Mutations in an antibody Fv against a carbon storage regulator

The target was a carbon storage regulator from Pseudomonadaceae: MGYLTLSRRPGEKLRLTVAPGANLDDLVRHLTTDGVTIMCGEVSGGRVRLAIHAPAELKVLRAELMEDTSTEV

The starting Fv, with heavy (HC) and light (LC) chains each numbered sequentially: VH: QVQLVESGGGVVQPGRSLRLSCAASGFTFSDFNMHWVRQAPGKGLEWVALIRDDGSEKYYSDSVKGRFTISRDNSKNTLYLQLKSLRPDDTAVYYCVGRHVDDGDGLIQHWGQGTLVTVSS VL: DIQMTQSPSSLSASIGDRVTITCRASRHIAVFLNWYQHKPGRAPKLLIYEASKLQAGVPSRFSGSGSGTDFTFTISSLQPEDFATYYCQQDGIDNKAFGGGTKVDIK

In silico complex, binder last:
């Protein structure tokens, strides 16, 4: 179905990236025809529930899962 | 062990009031939005009211709006429902339900066993 | 208030049958829909959340599908313990309305 769900607080991020091995022509076509839809759901506890409908060529990630691994920053 | 224990149900005459309580234990009460759900005899489940985890917003079904008041006291781990102007069709088992505000890939819910409210003359 | 239309209101089935129940929301709710099993004298049991995700400990014969406004719940092979009433509930906006329920009885 293509919907992905997550909750975000003020200042939290989500990231859209090209999925490994994705066909880039298909990505452009799907963005042109369908786009990416983000539905805001319930707001509760300082969080908003989000439902994201995106082409399979995109991955949707919570920014905190992209942990900072730098040892010399 | 997680527990939600409802109390305050009973038999009352139409037009009277009741206050239901729900005591929570075994989990962090302030991380949960709290709901009341009822089931009248021989009928389906009906969502009644919602209060957010911090108490900031309250929502009611149209069937009870203006007559029922949901509230919570996070220092006492207790949810309340004040039922005013009761009618015979408010007769139901009332369930206390907790829904975690943020649960990633799962849904954390806790249900009480219910308390019976009977409104009859 | 959002309206949740569930059908059928009741059905009769035999052990081993495939059972299908539908739920329609009056407004778009993405995938924010739950399915519950309810037996008399017990609290409702969550089976499916976010339209298609199986709750932990729930047998794989239960499944759900759909998005937007139209949703389907399926029991692939009915077991004796599955005779119960099933409810959908929207969970995407603050009015957490239930569907009217589907009673599944032995044929």
């Amino acid at each position: 179905m293509g919907y992905l769900t997550l909750s975000r607080r003020p200042g939290e991020k989500l990231r859209l990236t090209v999925a490994p091995g994705a066909n880039l022509d298909d990505l452009v076509r799907h963005l042109t025809t369908d786009g990416v839809t983000i539905m805001c759901g319930e707001v509760s506890g300082g969080r908003v529930r989000l439902a994201i409908h995106a082409p399979a060529e995109l991955k949707v990630l919570r920014a905190e899962l992209m942990e900072d691994t730098s040892t010399e920053v | 062990q997680v527990q939600l224990v409802e109390s305050g149900g009973g038999v009352v005459q139409p037009g009277r009031s009741l206050r239901l309580s729900c005591a929570a234990s075994g989990f962090t009460f302030s991380d949960f939005n709290m709901h009341w759900v009822r089931q009248a005899p021989g009928k389906g489940l009906e969502w009644v009211a919602l209060i957010r985890d911090d108490g900031s917003e309250k929502y009611y079904s149209d069937s009870v709006k203006g007559r029922f008041t949901i509230s919570r006291d996070n220092s006492k781990n207790t949810l309340y429902l004040q039922l005013k102007s009761l009618r015979p069709d408010d007769t139901a088992v009332y369930y206390c339900v907790g829904r975690h505000v943020d649960d990633g890939d799962g849904l954390i819910q806790h249900w009480g066993q219910g308390t019976l409210v009977t409104v009859s003359s | 208030d959002i309206q949740m239309t569930q059908s059928p209101s009741s059905l009769s089935a035999s052990i081993g049958d495939r059972v299908t129940i539908t739920c329609r929301a009056s407004r778009h709710i993405a995938v924010f829909l739950n399915w519950y099993q309810h037996k008399p004298g017990r609290a409702p049991k969550l089976l499916i959340y976010e339209a298609s995700k199986l709750q932990a400990g729930v047998p794989s014969r239960f499944s759900g599908s759909g998005s937007g406004t139209d949703f389907t719940f399926t029991i692939s092979s009915l077991q004796p313990e599955d005779f119960a009433t099933y409810y959908c509930q929207q969970d995407g906006i603050d009015n957490k309305a239930f569907g009217g329920g589907t009673k599944v009885d032995i044929k």

Every structure and every statement about binding here came from computation, not experiment.

Variant 1. HC V101→I lengthened a CDR-H3 side chain that grazed target S44 and R47. Predicted affinity was essentially unchanged, and the starting design remained the parent. The isoleucine packed on target S44 and G45, but such small residues probably offered little surface for the extra carbon to bury.

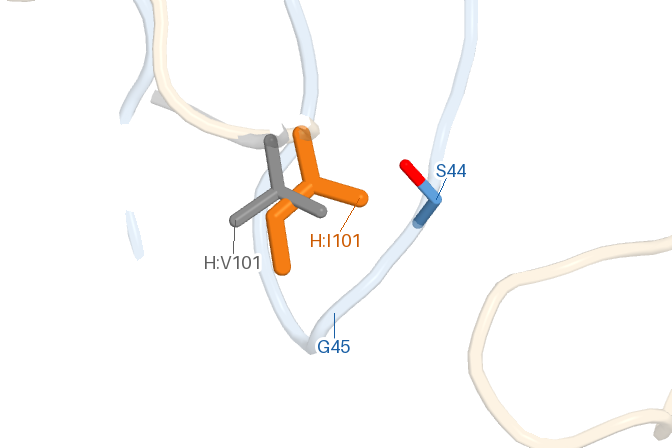
HC V101→I beside target S44 and G45, with the old side chain in gray, the new one in orange and target residues in blue. Throughout, dashed lines are the polar contacts of just the one model drawn; the discussion ignores those that don't recur across predictions.

Variant 2. HC N33→Q, D53→N and G104→L were combined with LC F32→S. HC N33 had hydrogen-bonded to target E42 and S44, HC D53 to the backbone of target G45, and HC G104 had brushed target R62. LC F32, in CDR-L1, had rested on target T5, R49 and A51. Predicted affinity decreased, so the parent was kept. No reliable pose emerged. Serine could hardly have covered the surface under the aromatic ring, but any of the four mutations might have contributed.

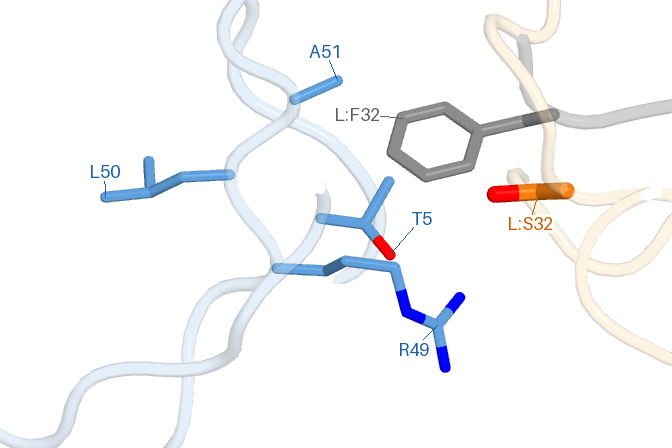
LC F32→S with target T5, R49, L50 and A51.

Variant 3. HC D102→Q came with LC I29→F, E50→W and K53→H. HC D102 had formed a salt bridge with target R47. LC E50, in CDR-L2, had formed one with target R49 while packing on and hydrogen-bonding to target T5. LC I29 and K53 had lightly touched target M39 and T5, respectively. The set was computed to be unfavorable and was dropped. Its placement on the target was uncertain, though removing two acidic partners of target arginines was a plausible cause.

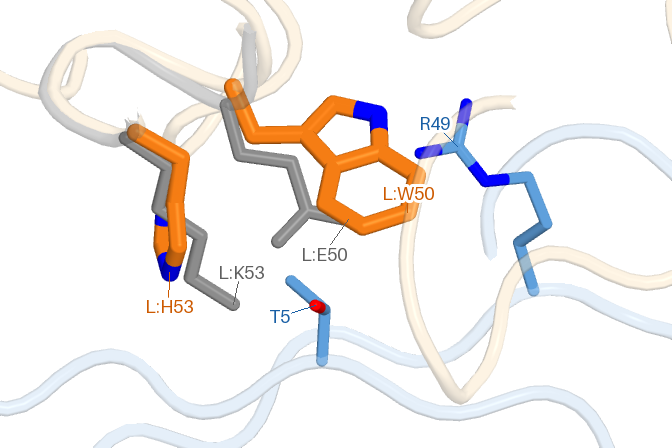
LC E50→W and K53→H, laid onto the parent's pose, with target T5 and R49.

Variant 4. HC D53→T replaced the CDR-H2 aspartate that bonded to the backbone of target G45. Predicted affinity held level, and the parent stayed. The threonine made no lasting contact, while neighboring HC R52 gained a salt bridge with target E42. Either the lost hydrogen bond was worth little or the new pairing offset it.

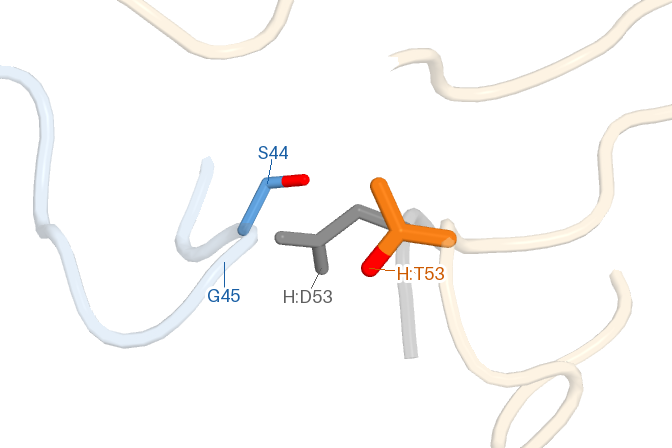
HC D53→T with target S44 and G45.

Variant 5. HC G104→A added a methyl group where CDR-H3 skimmed target R62. The mutation was computed to be neutral and was not retained. The alanine had no persistent target partner, and the loop apparently did not depend on glycine's flexibility here.

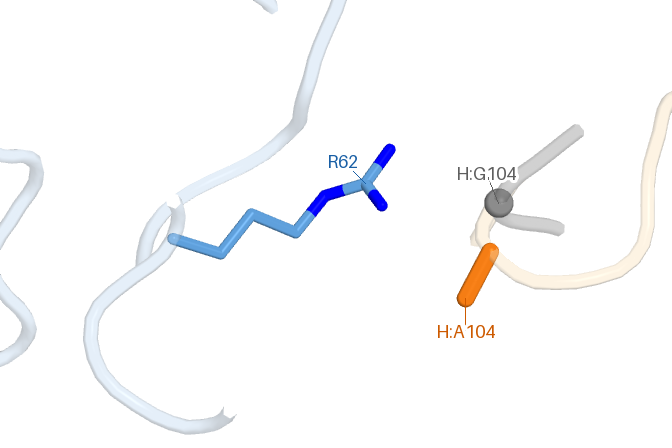
HC G104→A with target R62.

Variant 6. HC L50→I, V101→I and D103→E were joined by LC G92→A. HC L50 had been in slight contact with target E42, and HC V101 with target S44 and R47. HC D103 had no regular partner, and LC G92 shared a backbone-to-backbone hydrogen bond with target E42. Predicted affinity increased, and this variant became the parent.

HC E103 hydrogen-bonded to target S7 and both packed against and salt-bridged target R49. Both isoleucines made only marginal contact, and LC A92 kept the backbone bond. Elsewhere, HC R52 paired with target E42 and LC F32 reached target M39. Glutamate's extra methylene may have brought the charge within range of the arginine. That mutation was never isolated, although HC V101→I alone had been neutral.

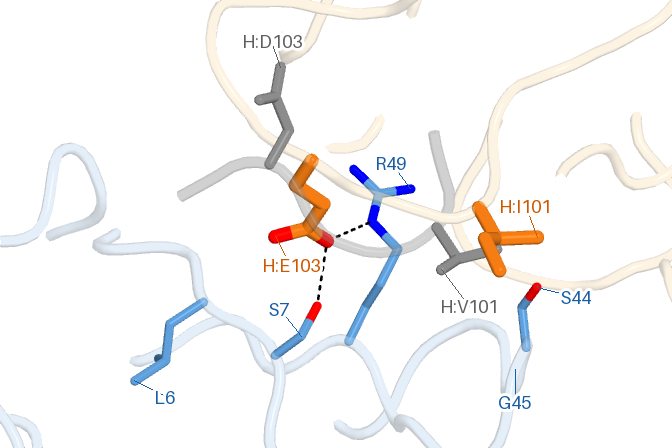
HC D103→E and V101→I with target L6, S7, S44, G45 and R49.

Variant 7. LC A30→R and V31→T altered two small nonpolar CDR-L1 residues. Both had packed on target Y3, and the alanine also on target M39. Predicted affinity decreased sharply, leaving the parent in place. The complex could not be modelled with confidence. A long charged chain and a new hydroxyl probably suited this aromatic and methionine surface poorly, but their effects could not be separated.

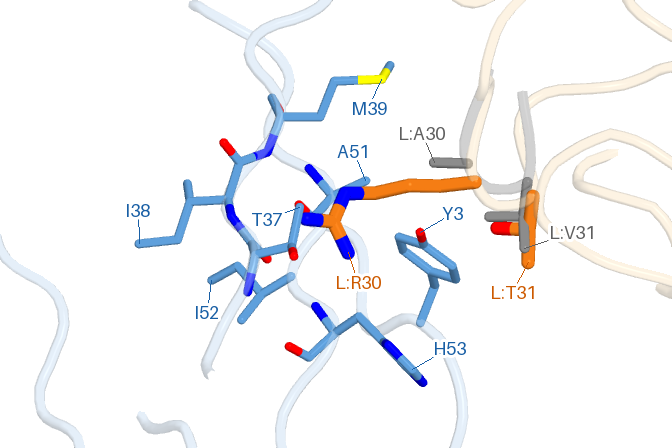
LC A30→R and V31→T, laid onto the parent's pose, with target Y3, T37, I38, M39, A51, I52 and H53.

Variant 8. LC K96→L removed the CDR-L3 charge that formed a salt bridge with target E42. This single mutation was computed to be unfavorable and was discarded. No dependable pose was found. Leucine could not pair with a carboxylate, and the lysine may also have helped balance the nearby negative charge of LC D91.

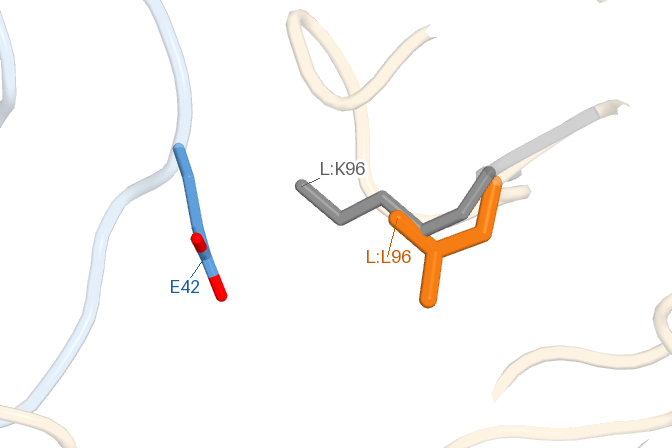
LC K96→L with target E42.

Variant 9. LC H28→Y enlarged a CDR-L1 ring that packed on and hydrogen-bonded to target Y3. Predicted affinity increased, and the tyrosine was carried forward. It kept a hydrogen bond to target Y3 and packed on target M39, which LC A30 no longer did in this model. The larger ring probably covered the methionine well while its polar tip preserved hydrogen bonding.

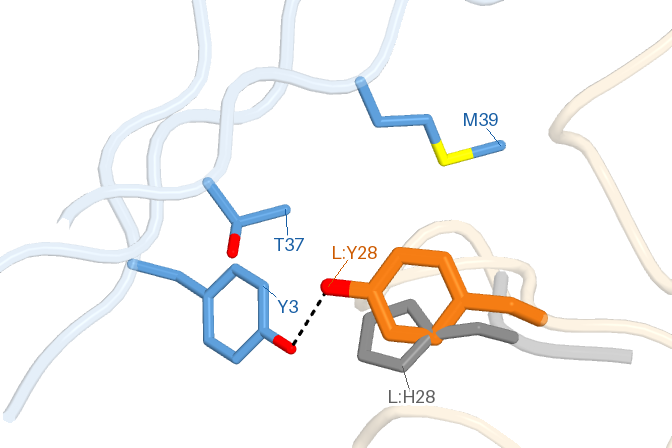
LC H28→Y with target Y3, T37 and M39.

Variant 10. HC G104→E and G106→E put acidic side chains at two CDR-H3 positions that had no stable contact in the parent. The pair was computed to be strongly favorable, and the variant became the parent.

Neither glutamate settled against the target, so direct contacts did not explain the gain. HC N33 picked up hydrogen bonds to target E42 and the V43 backbone but lost one to S44, and HC D53 bonded to the backbone of target G45. HC R52 lost its bridge to target E42, and HC R99 no longer sat close to the like charge of target R49. Between the glutamates, HC D105 bridged target R49 and R62. The mutations may have reshaped the loop or strengthened its attraction to these arginines. Simple stiffening at 104 seemed insufficient, since alanine there had been neutral.

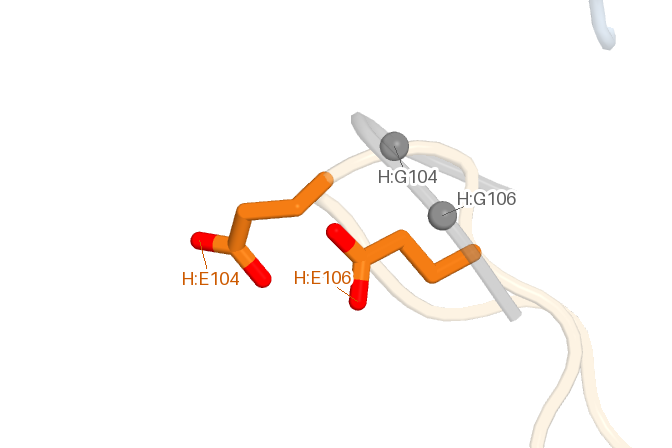
HC G104→E and G106→E, with no target residue near enough to be drawn.

Variant 11. HC R52→W was paired with LC V31→P. The arginine had hydrogen-bonded to the backbone of target V43, and the valine had lain against target Y3. Predicted affinity decreased, and neither mutation was kept. The tryptophan packed on target V43 without the bond, and the proline packed on target Y3 and A51. The added packing probably did not repay the lost hydrogen bond, or proline may have strained CDR-L1.

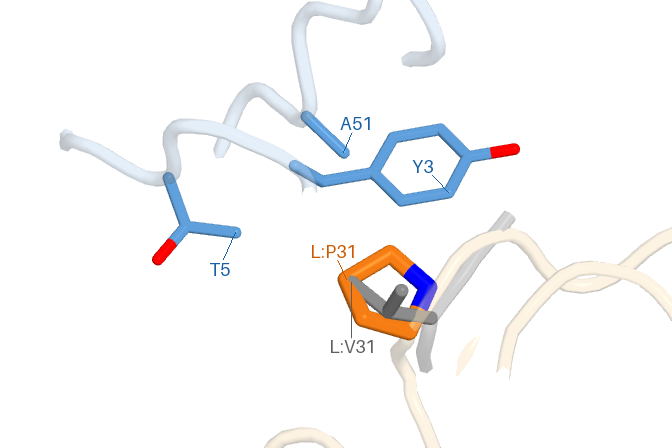
LC V31→P with target Y3, T5 and A51.

Variant 12. Two reversions, HC I101→V and LC Y28→H, accompanied LC V31→P and K96→H. HC I101 had packed on target R49 and bonded through its backbone to target R47. LC Y28 had bonded to target Y3 and covered T37 and M39, LC V31 had packed on target Y3, and LC K96 had bridged target E42. A large decrease in affinity was predicted, so the parent stood.

HC V101 kept only the packing, LC H28 merely packed on target Y3, and LC P31 again met target Y3 and A51. LC H96 had no steady partner. HC D105 lost its bridge to target R49 and moved toward L6 and S7. The losses at LC 28 and 96 agreed with variants 9 and 8, and probably both mattered.

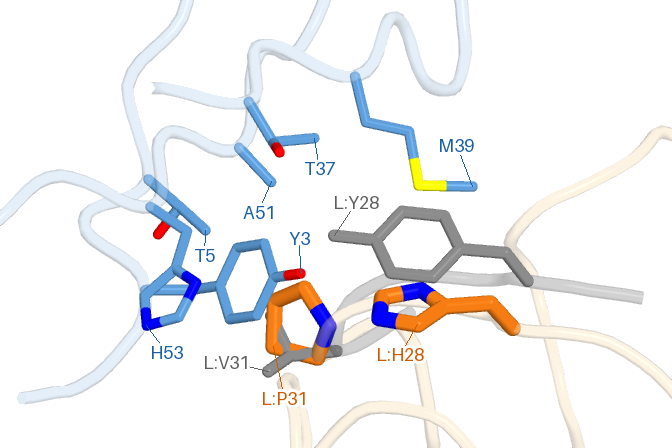
LC Y28→H and V31→P with target Y3, T5, T37, M39, A51 and H53.

Variant 13. HC D105→N was made with LC A30→S, F32→N and K53→R. HC D105 had bridged target R49 and R62. LC A30 had packed on target Y3 and M39, and LC F32 on target M39, G41, R49 and A51. LC K53 had bonded to target T5 while lying near R49. The combination was computed to be strongly unfavorable and was set aside.

HC N105 hydrogen-bonded to target T5 and R49 and packed on L6, but could form no salt bridge. LC S30 and N32 made only glancing contacts, LC R53 stayed near target R49 without the T5 bond, and LC Y28 lost its bond to target Y3. New hydrogen bonds apparently could not make up for the lost charge pairing and nonpolar packing.

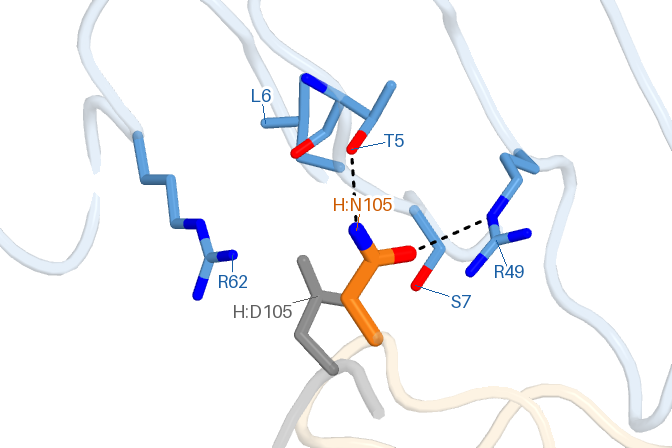
HC D105→N with target T5, L6, S7, R49 and R62.

Variant 14. HC R52→T and D102→W replaced the arginine bonded to the target V43 backbone and an aspartate that now only brushed target R47. Predicted affinity decreased steeply, and the parent was retained. The threonine grazed target S44 and the tryptophan target S7. HC I101 lost its backbone bond to target R47, and HC D105 its bridge to target R49. Threonine was probably too short to replace the arginine, while the bulky, uncharged ring may have displaced CDR-H3.

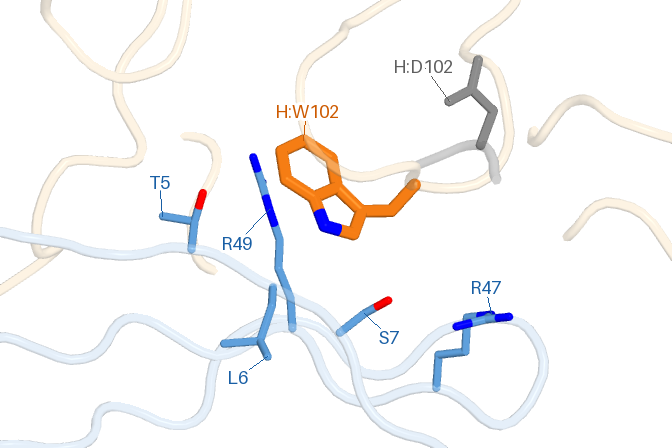
HC D102→W with target T5, L6, S7, R47 and R49.

Variant 15. HC D31→N and D105→Q and LC Y28→Q and E50→Q introduced four amides. HC D31 had skimmed target S44, and HC D105 had paired with target R49 and R62. LC Y28 had engaged target Y3, T37 and M39, and LC E50 target T5 and R49. These mutations were computed to be highly unfavorable and were not kept.

Neither new HC residue held a contact. LC Q28 and Q50 still hydrogen-bonded to target Y3 and T5, respectively, but the packing and the salt bridge were gone. LC D91 gained a bridge to target R49, evidently too little compensation. Charge and ring surface therefore seemed to matter beyond hydrogen bonding.

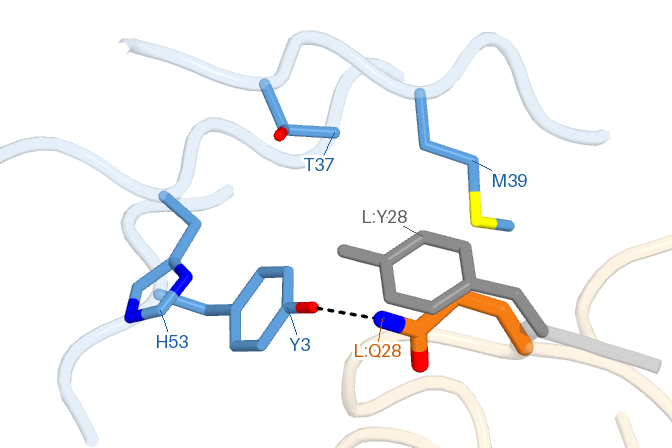
LC Y28→Q with target Y3, T37, M39 and H53.

Variant 16. HC I101→Q came with LC Y28→L, I29→Y and F32→L. HC I101 had contacted target R47 and R49. In CDR-L1, Y28 had contacted target Y3, T37 and M39, I29 had just reached target M39, and F32 had spanned target M39, G41, R49 and A51. Predicted affinity decreased greatly, and the parent was unchanged.

HC Q101 kept its contacts and added a backbone bond to target S44. LC L28 lost steady contact, LC Y29 packed on target T37, and LC L32 covered only target M39 and A51. HC D105 also lost its bridge to target R62. Leucine probably could not match a flat ring's coverage of these strands, even with a new tyrosine nearby.

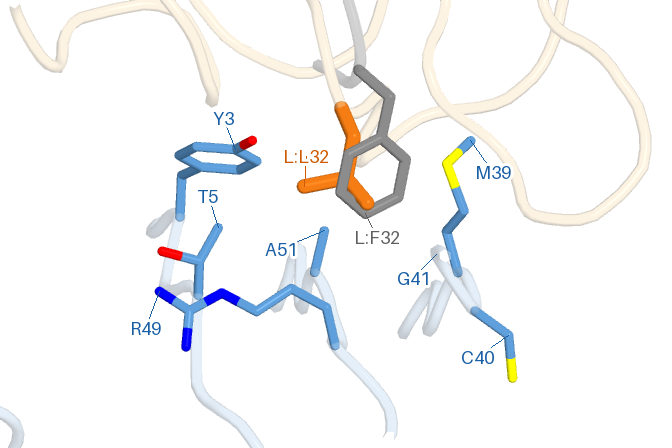
LC F32→L with target Y3, T5, M39, C40, G41, R49 and A51.

The best design was variant 10, with a confidently modelled interface and a predicted affinity far above that of the start. It carried HC L50→I, V101→I, D103→E, G104→E and G106→E, and LC H28→Y and G92→A.

Its sequence was: VH: QVQLVESGGGVVQPGRSLRLSCAASGFTFSDFNMHWVRQAPGKGLEWVAIIRDDGSEKYYSDSVKGRFTISRDNSKNTLYLQLKSLRPDDTAVYYCVGRHIDEEDELIQHWGQGTLVTVSS VL: DIQMTQSPSSLSASIGDRVTITCRASRYIAVFLNWYQHKPGRAPKLLIYEASKLQAGVPSRFSGSGSGTDFTFTISSLQPEDFATYYCQQDAIDNKAFGGGTKVDIK

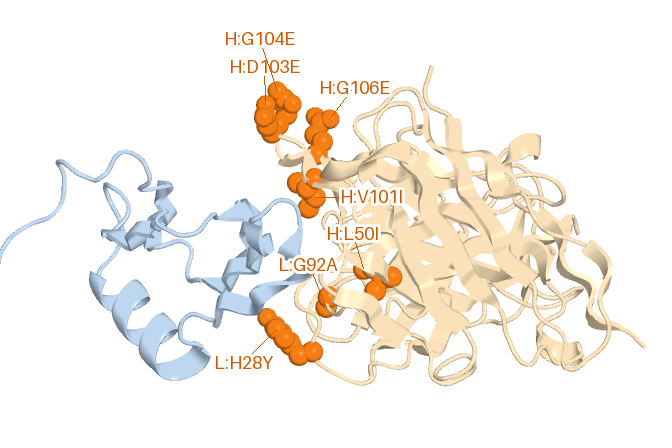
The final complex, with the target in pale blue, the binder in pale orange and side chains that differ from the start as orange spheres.

Overall, the predictions favored a binder that covered the strand surface at target Y3, T37, M39 and A51 with CDR-L1: tyrosine at LC 28, small nonpolar residues at LC 30 and 31, and phenylalanine at LC 32. They favored opposite charges beside it, with LC K96 and HC R99 meeting target E42, LC E50 meeting target R49, and HC D105 meeting target R49 and R62. Glutamates at HC 104 and 106 were favored together despite making no steady contact. HC N33, R52 and D53 supplied hydrogen bonds along target E42 to G45, though D53 could give way to threonine in the starting design.

The predictions disfavored variants that neutralized the charged partners, shrank the CDR-L1 rings, made LC 30 or 31 polar, or replaced HC R52. Only LC Y28 and K96 among these favored residues were supported by single mutations, so the other preferences remained inferences from combined changes and modelled contacts.